Q: The target is a DUF3168 domain-containing protein, with this sequence: MKTLKDAYLALKKIVPNSIDISNASPQGGVYLLFKGLNQININVDLVSFIILIQAKSLNDDNFSALSLVDSIRREFIKHDFLLADTGDISAQFKGFNGMLYSYEMSVSFKIFRDDI

The starting minibinder is: SEKTVKFIAKEIKKLAGKYKKSEKIMELLLKVLKDPYPNREKFKEDLKKIDPNIDVDEAAEVMKKMKKYLNEDDAPPDKIVERVKKEVLG

Backbone model:
């Protein structure tokens, strides 16, 4: 991987049904957020994304929090060659806004920048 | 990077050396190591095309381990894989 776009495209392979947060729905969904970029060596960056999961219920249907988190966790397992260095998978409850429950999952990729 | 190159070369030789078509298996292993978007099931499928008797689950675990070592190194993966190719294929 050489660019931020390369890392984003890799993440889209894991969560192909994810949506840009600018198109967020009152009904909830699965969204990708760019968390940040940290230089870890002279031409090496660690790029971090958040998978934001918003749902109306804990377990009522296929769009519930548990169903969405479980589905995404299965995709992480299927793409383990791509994720060989990402460490343990986690999902964290982030809050309830009166309508939607929010959960976050994290993923990071190494980027090897071209010189110059 | 020298430790990473030697480890990966050793794992490639060890895995491929179990089978008659060892050179074709080494070539596929090197190809998947360079792949920016590698897939476990595609890799198993491609191995079965070379030799249907290959233990593809063992091979997938070895590939995952090599990918982990490759990603833990600060050198560009393409440069490491080129050095590994020279060591295993000449």
């Amino acid at each position: 991987m050489k660019t931020l776009k390369d890392a984003y495209l890799a993440l889209k392979k894991i969560v192909p049904n994810s949506i840009d947060i600018s198109n967020a729905s009152p009904q909830g969904g699965v969204y990708l957020l760019f968390k940040g970029l940290n230089q870890i060596n002279i031409n090496v960056d660690l790029v971090s994304f958040i998978i934001l999961i918003q749902a109306k219920s804990l377990n009522d249907d296929n769009f519930s929090a548990l169903s969405l988190v479980d589905s995404i966790r299965r995709e992480f397992i299927k793409h383990d060659f791509l994720l060989a260095d990402t460490g343990d998978i986690s999902a964290q409850f982030k809050g309830f806004n009166g309508m939607l429950y929010s959960y976050e999952m994290s993923v990071s990729f190494k980027i090897f920048r071209d010189d110059i | 990077s020298e430790k990473t190159v030697k480890f990966i070369a050793k794992e490639i030789k060890k895995l491929a050396g179990k089978y008659k078509k060892s050179e074709k298996i080494m070539e596929l292993l090197l190809k998947v190591l360079k792949d920016p978007y590698p897939n476990r099931e595609k890799f198993k499928e491609d191995l079965k095309k070379i030799d249907p008797n290959i233990d593809v689950d063992e091979a997938a675990e070895v590939m995952k381990k090599m990918k982990k070592y490759l990603n833990e190194d600060d050198a560009p993966p393409d440069k490491i894989v080129e050095r590994v190719k020279k060591e295993v294929l000449g």

A: Every structure and binding outcome discussed here is a computed prediction, and none is a laboratory measurement.

Q: Which better describes the binder with the mutation Y37→R: stronger than the starting design, or weaker?

A: Far weaker, by prediction. The binder's Y37 sits in a loop, lies against the target's A10 and K13, and hydrogen-bonds to the backbone of its D6. With arginine, no reliable complex emerges. A flat aromatic ring probably suits this helical surface better than a flexible, positive side chain beside a lysine. The starting design remains the parent, the best so far, on which each step builds.

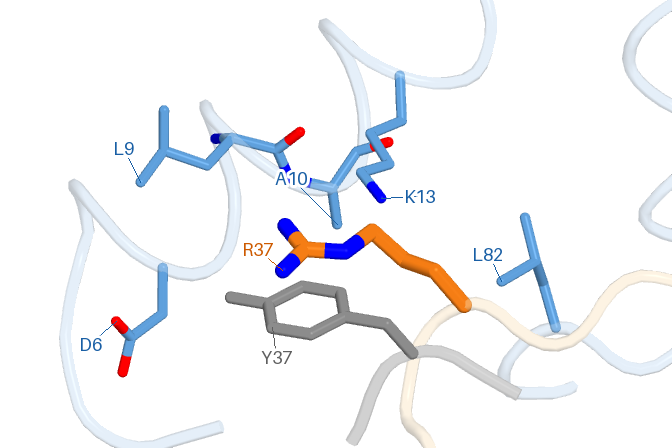
Y37→R near target D6, A10 and K13, with the old side chain gray, the new one orange and target residues blue. In every panel, a dashed line is a polar contact in that particular model; the text goes by what most predictions agree on, which may be fewer bonds.

Q: Suppose the parent takes R40→M + F43→Y + N71→H. What happens to binding?

A: Predicted binding drops sharply. In the binder's third helix, R40 forms a salt bridge with target D80, and both R40 and F43 rest against target F81. N71, in the fourth helix, meets target D85 and K110. Methionine cannot keep the bridge, and tyrosine brings a hydroxyl to a nonpolar contact, but the variant's placement is uncertain and no single mutation can be blamed.

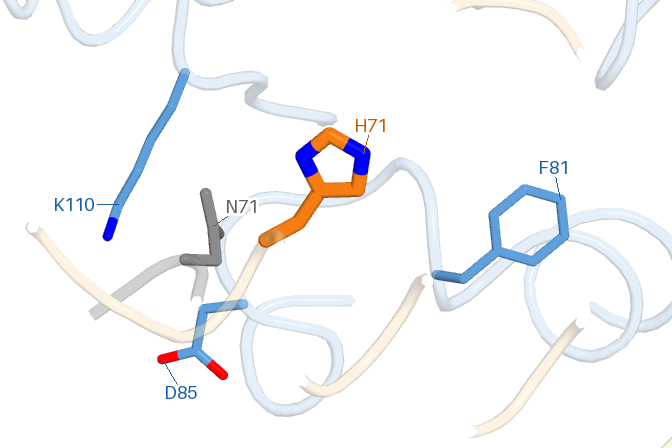
N71→H with target F81, D85 and K110.

Q: How does Y37→H + E72→P + D73→A rate: better, worse or equivalent?

A: Far worse in the prediction, with no dependable binding geometry. Histidine offers a smaller, more polar ring to target A10 and K13. The binder's E72 and D73 only graze the target around K110, but proline could distort the end of their helix. Either effect might contribute.

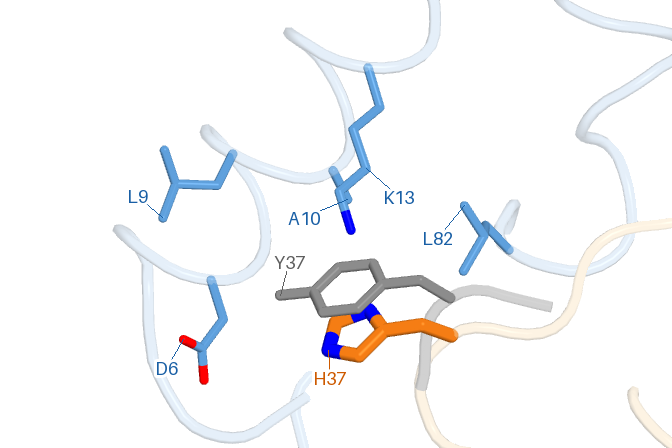
Y37→H beside target D6, L9, A10 and K13.

Q: Does N71→R improve binding to the target?

A: No, it is predicted to weaken it. Arginine keeps the hydrogen bond from its backbone to target K110, but leans on target L83 in place of D85. The binder's D74 also stops packing against target N41. The longer side chain may unsettle the local fit.

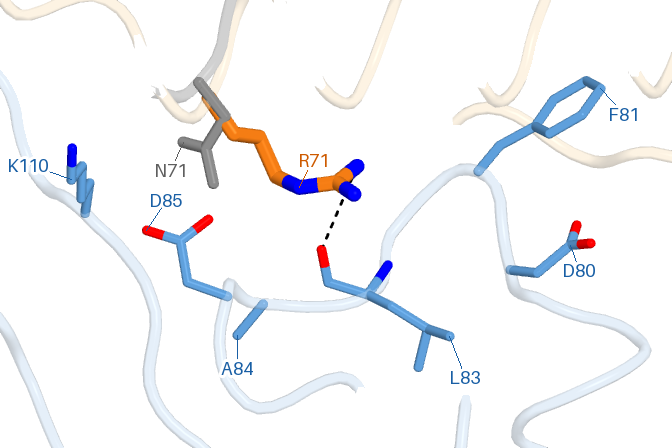
N71→R among target L83, A84, D85 and K110.

Q: Where does N71→E + D74→R + P77→L belong: stronger, weaker or unchanged?

A: Much weaker, as computed, and the binder cannot be placed with confidence. In the parent, loop residue D74 hydrogen-bonds to target N41 and pairs with target K110, while P77 in the fifth helix touches target F112. Arginine near K110 and glutamate near target D85 would each bring like charges together, a plausible cost, though this step cannot separate it from the loss of proline.

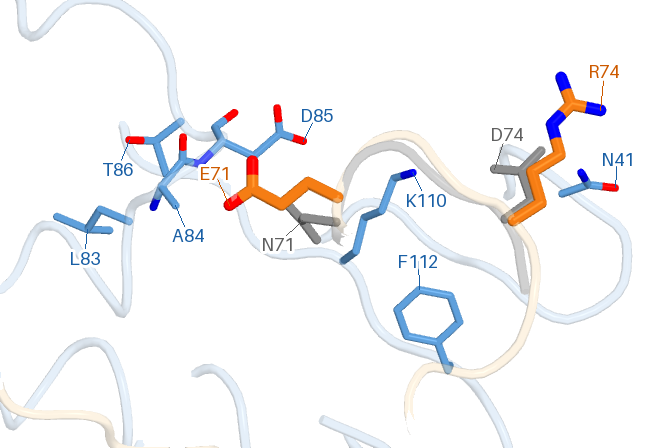
D74→R and N71→E laid onto the parent's pose, near target N41, D85 and K110.

Q: Does Y37→R + F43→M + E72→Q compromise recognition of the target?

A: Yes, severely, according to the prediction, which finds no convincing complex. The binder gives up the rings that meet target A10, K13 and F81, whereas its E72 has little contact to lose. Y37→R is already very damaging alone, so this says little about the other mutations.

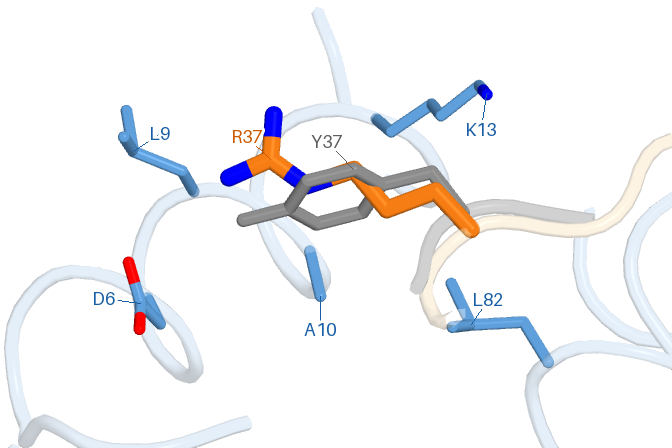
Y37→R with target D6, L9, A10, K13 and L82.

Q: Is the R40→K variant a stronger binder than the parent, or a weaker one?

A: A weaker one, the prediction says. Lysine keeps both the salt bridge to target D80 and the contact with target F81, and adds a hydrogen bond to the backbone of target I77. The contacts do not explain the decline.

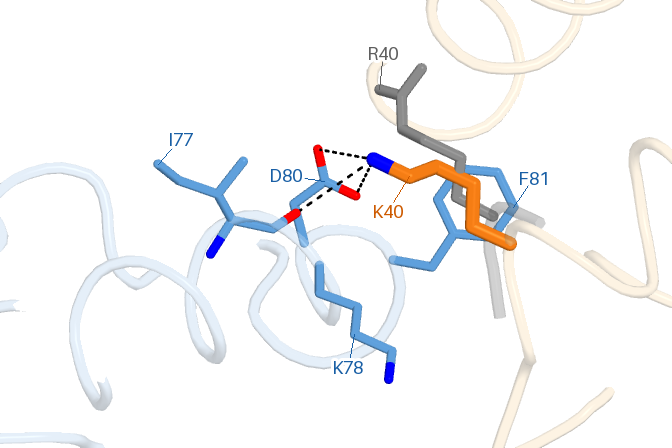
R40→K near target I77, D80 and F81.

Q: What happens to binding with N71→H alone?

A: It is expected to decrease. Like asparagine, histidine sits against target D85 and bonds through its backbone to target K110. With the same partners before and after, the cause is unclear.

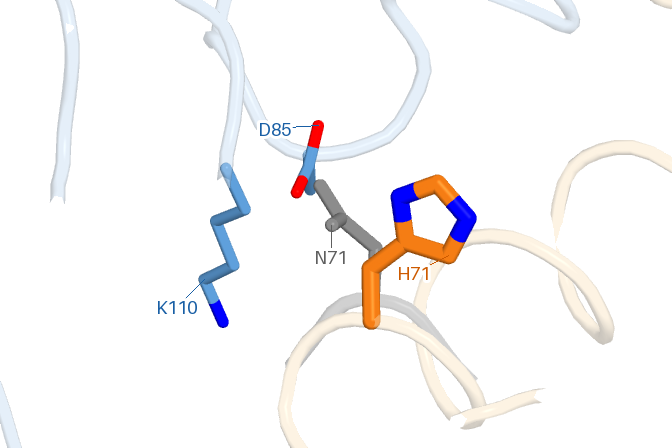
N71→H beside target D85 and K110.

Q: Evaluate P38→L: better binder, worse binder or equivalent?

A: A worse binder, as modelled. The binder's loop residue P38 nestles against target F81 and L82, while leucine only brushes F81. A new contact between binder K67 and F81 does not make up the difference. Proline's compact, rigid ring probably shapes the loop to this nonpolar patch.

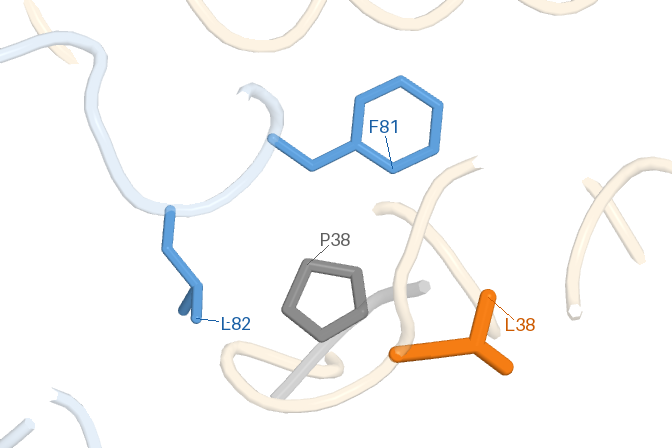
P38→L with target F81 and L82.

Q: Does D73→N improve binding?

A: Yes, predicted binding improves, and this variant becomes the parent. At the end of the binder's fourth helix, D73 hardly reaches target K110 and F112, and asparagine has no lasting target contact at all. Elsewhere, binder K67 settles against target F81 and binder P76 against target F112, while binder D74 loses its packing with target N41. The benefit seems indirect, perhaps because removing the charge lets the helix end and the following loop adjust.

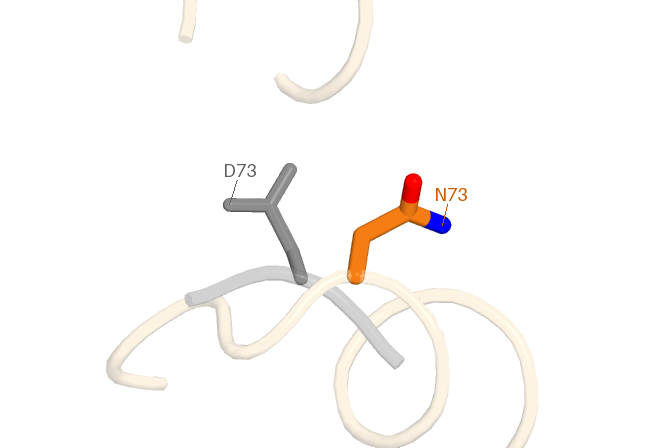
D73→N, with no target residue close enough to be drawn.

Q: How would you sort Y37→R + K67→Y + K68→R: stronger, weaker or no change?

A: Far weaker by prediction, with no well-defined bound arrangement. The parent's Y37 covers target L9, A10 and K13, its K67 touches target F81, and its K68 skims target A84 and D85. Losing Y37 could be enough to account for this, so the mutations at 67 and 68 cannot be judged individually.

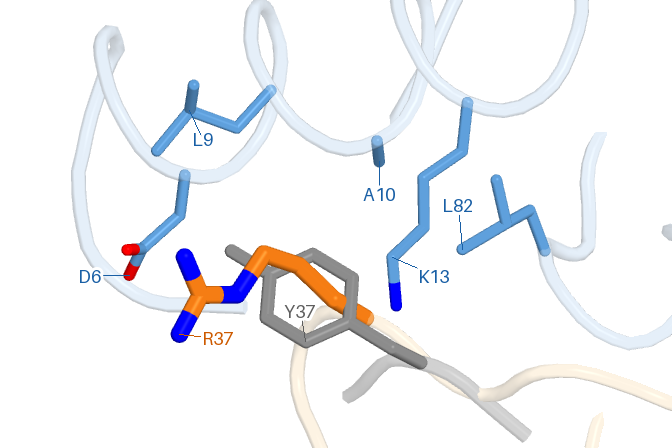
Y37→R near target D6, L9, A10 and K13.

Q: Does K67→L + N71→Q + D78→G compromise recognition?

A: No, predicted recognition improves greatly. All three mutations join D73→N in the new parent. Leucine keeps position 67 against target F81, offering the ring a wholly nonpolar partner. Glutamine retains the backbone hydrogen bond to target K110, though the packing there and the contacts with target D85 disappear. In the fifth helix, D78 scarcely reaches target K2, whereas G78 hydrogen-bonds through its backbone to target D115.

Nearby, binder P76 now lies against D115, and binder K79 gains hydrogen bonds with target D114 and D115. Binder V32 loses touch with F81. Removing an aspartate may let the fifth helix approach the target's acidic tail, but no mutation can take the credit alone.

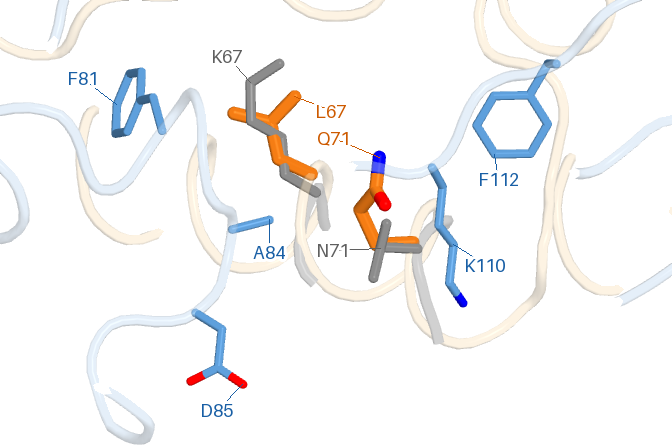
N71→Q and K67→L with target F81, D85 and K110.

Q: Which describes K68→I + D74→L + P76→K: stronger than the parent, or weaker?

A: Much weaker in the prediction, which leaves the binding mode unresolved. Leucine cannot reproduce binder D74's hydrogen bond to target N41 or its salt bridge to target K110. Lysine replaces a rigid loop proline that rests on target F112 and D115, while binder K68 has only a glancing contact with target A84. The loop mutations seem the likelier causes, though neither is isolated.

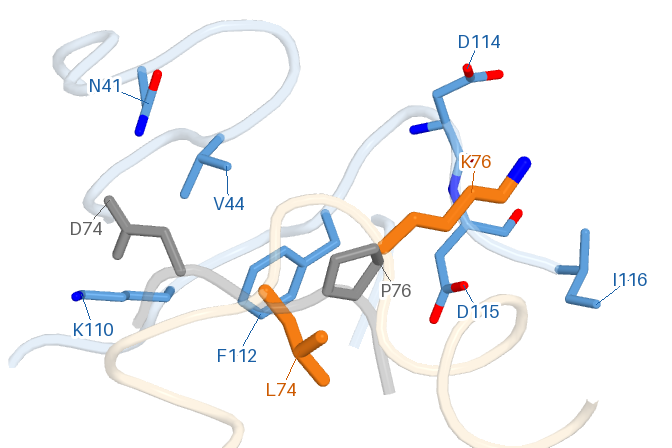
D74→L and P76→K laid onto the parent's pose, near target N41, K110, F112 and D115.

Q: If A60→M goes in, what happens to binding?

A: Computed binding decreases. Either side chain reaches target F81 from the fourth helix. With methionine, binder V32 regains F81 and binder R40 packs against target D80, while binder K64 loses its packing there. The extra bulk may rearrange a site that is already well filled.

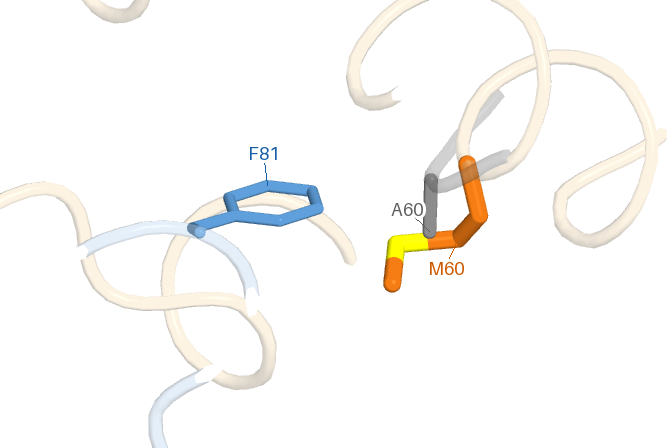
A60→M beside target F81.

Q: Is N39→E better, worse or equivalent?

A: About equivalent, by prediction, so the parent keeps N39. This binder loop position lies at the fringe of target H79 and F81 with either side chain, which probably explains why the added charge matters so little.

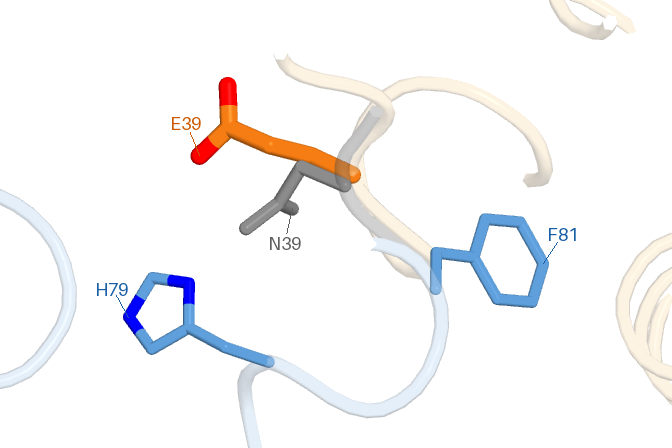
N39→E near target H79 and F81.

Q: Does R40→H + F43→L + P76→V improve binding?

A: No, modelled binding is far worse, and no trustworthy complex forms. Histidine is unlikely to sustain binder R40's salt bridge to target D80, leucine removes an aromatic partner of target F81, and valine may loosen the binder loop over target F112 and D115. Their separate shares are unknown.

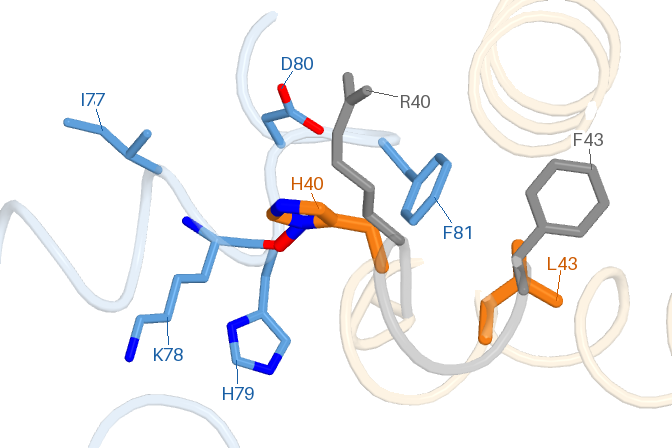
R40→H and F43→L with target H79, D80 and F81.

Q: Which bin fits A60→D + K68→V + Q71→F: stronger, weaker or no change?

A: Weaker, by a wide predicted margin, and the pose is too uncertain to give new contacts. Aspartate would put a charge where binder A60 meets target F81. Phenylalanine adds bulk where the binder's backbone bonds to target K110, and valine, replacing a lysine that only skirts target A84, suits helices poorly. Any of these could contribute.

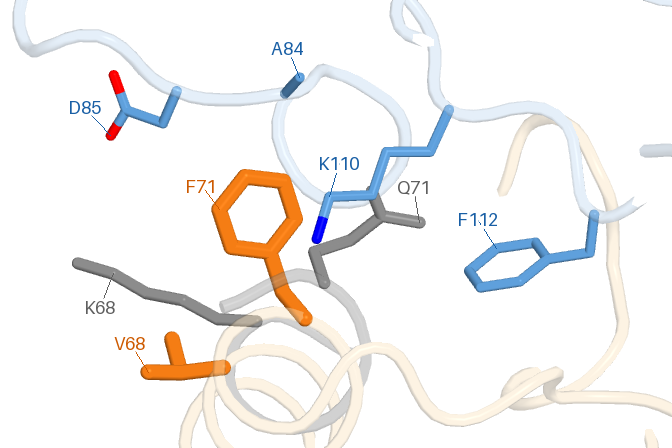
Q71→F and K68→V near target A84, D85, K110 and F112.

Q: Does R40→S compromise recognition of the target?

A: No, predicted recognition is essentially unaffected, and the parent keeps R40. Serine replaces the salt bridge to target D80 with a hydrogen bond and still touches target F81. Binder V32 also reaches F81, and binder K64 and K68 settle against target A84, which may compensate. Since lysine keeps the bridge yet fares worse in an earlier parent, charge alone does not seem to govern this position.

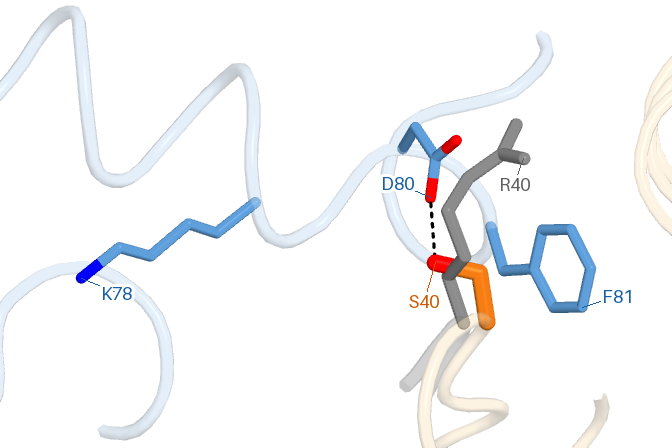
R40→S with target K78, D80 and F81.

Q: Which design is best overall?

A: The one carrying K67→L + N71→Q + D73→N + D78→G. It is predicted to bind far better than the starting design, with a confidently modelled interface.

Its sequence is: SEKTVKFIAKEIKKLAGKYKKSEKIMELLLKVLKDPYPNREKFKEDLKKIDPNIDVDEAAEVMKKMLKYLQENDAPPGKIVERVKKEVLG

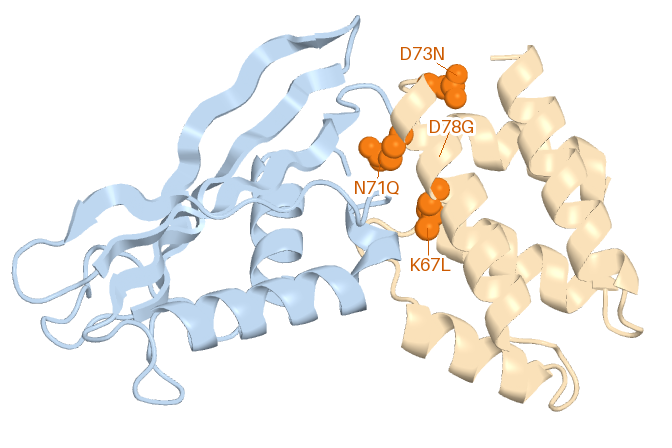
The whole final complex, with the target pale blue, the binder pale orange and the side chains that differ from the start as orange spheres.

Q: What does this target want from a binder?

A: The predictions favor a snug, largely nonpolar enclosure for target F81, built from binder P38, F43, A60, M63 and L67, with R40 and K64 pairing with target D80 at its edge. Proline at 38 and a small side chain at 60 fare better than their bulkier replacements, and position 40 tolerates serine. The target's L9, A10 and K13 favor tyrosine at binder position 37.

Further along, the favored binder bonds to target K110 through the backbone of Q71, offers the acidic D74 to target N41 and K110, and has a neutral asparagine at 73. Its P76 and P77 cover target F112, while its G78, K79 and E82 engage the target's tail from D114 to I116.

The predictions argue against arginine at binder position 37, leucine at 38, lysine at 40, methionine at 60, and arginine or histidine at 71. Less directly, since the evidence comes from combined mutations, they also discourage replacing binder F43, D74 or P76, or placing a charge at position 60.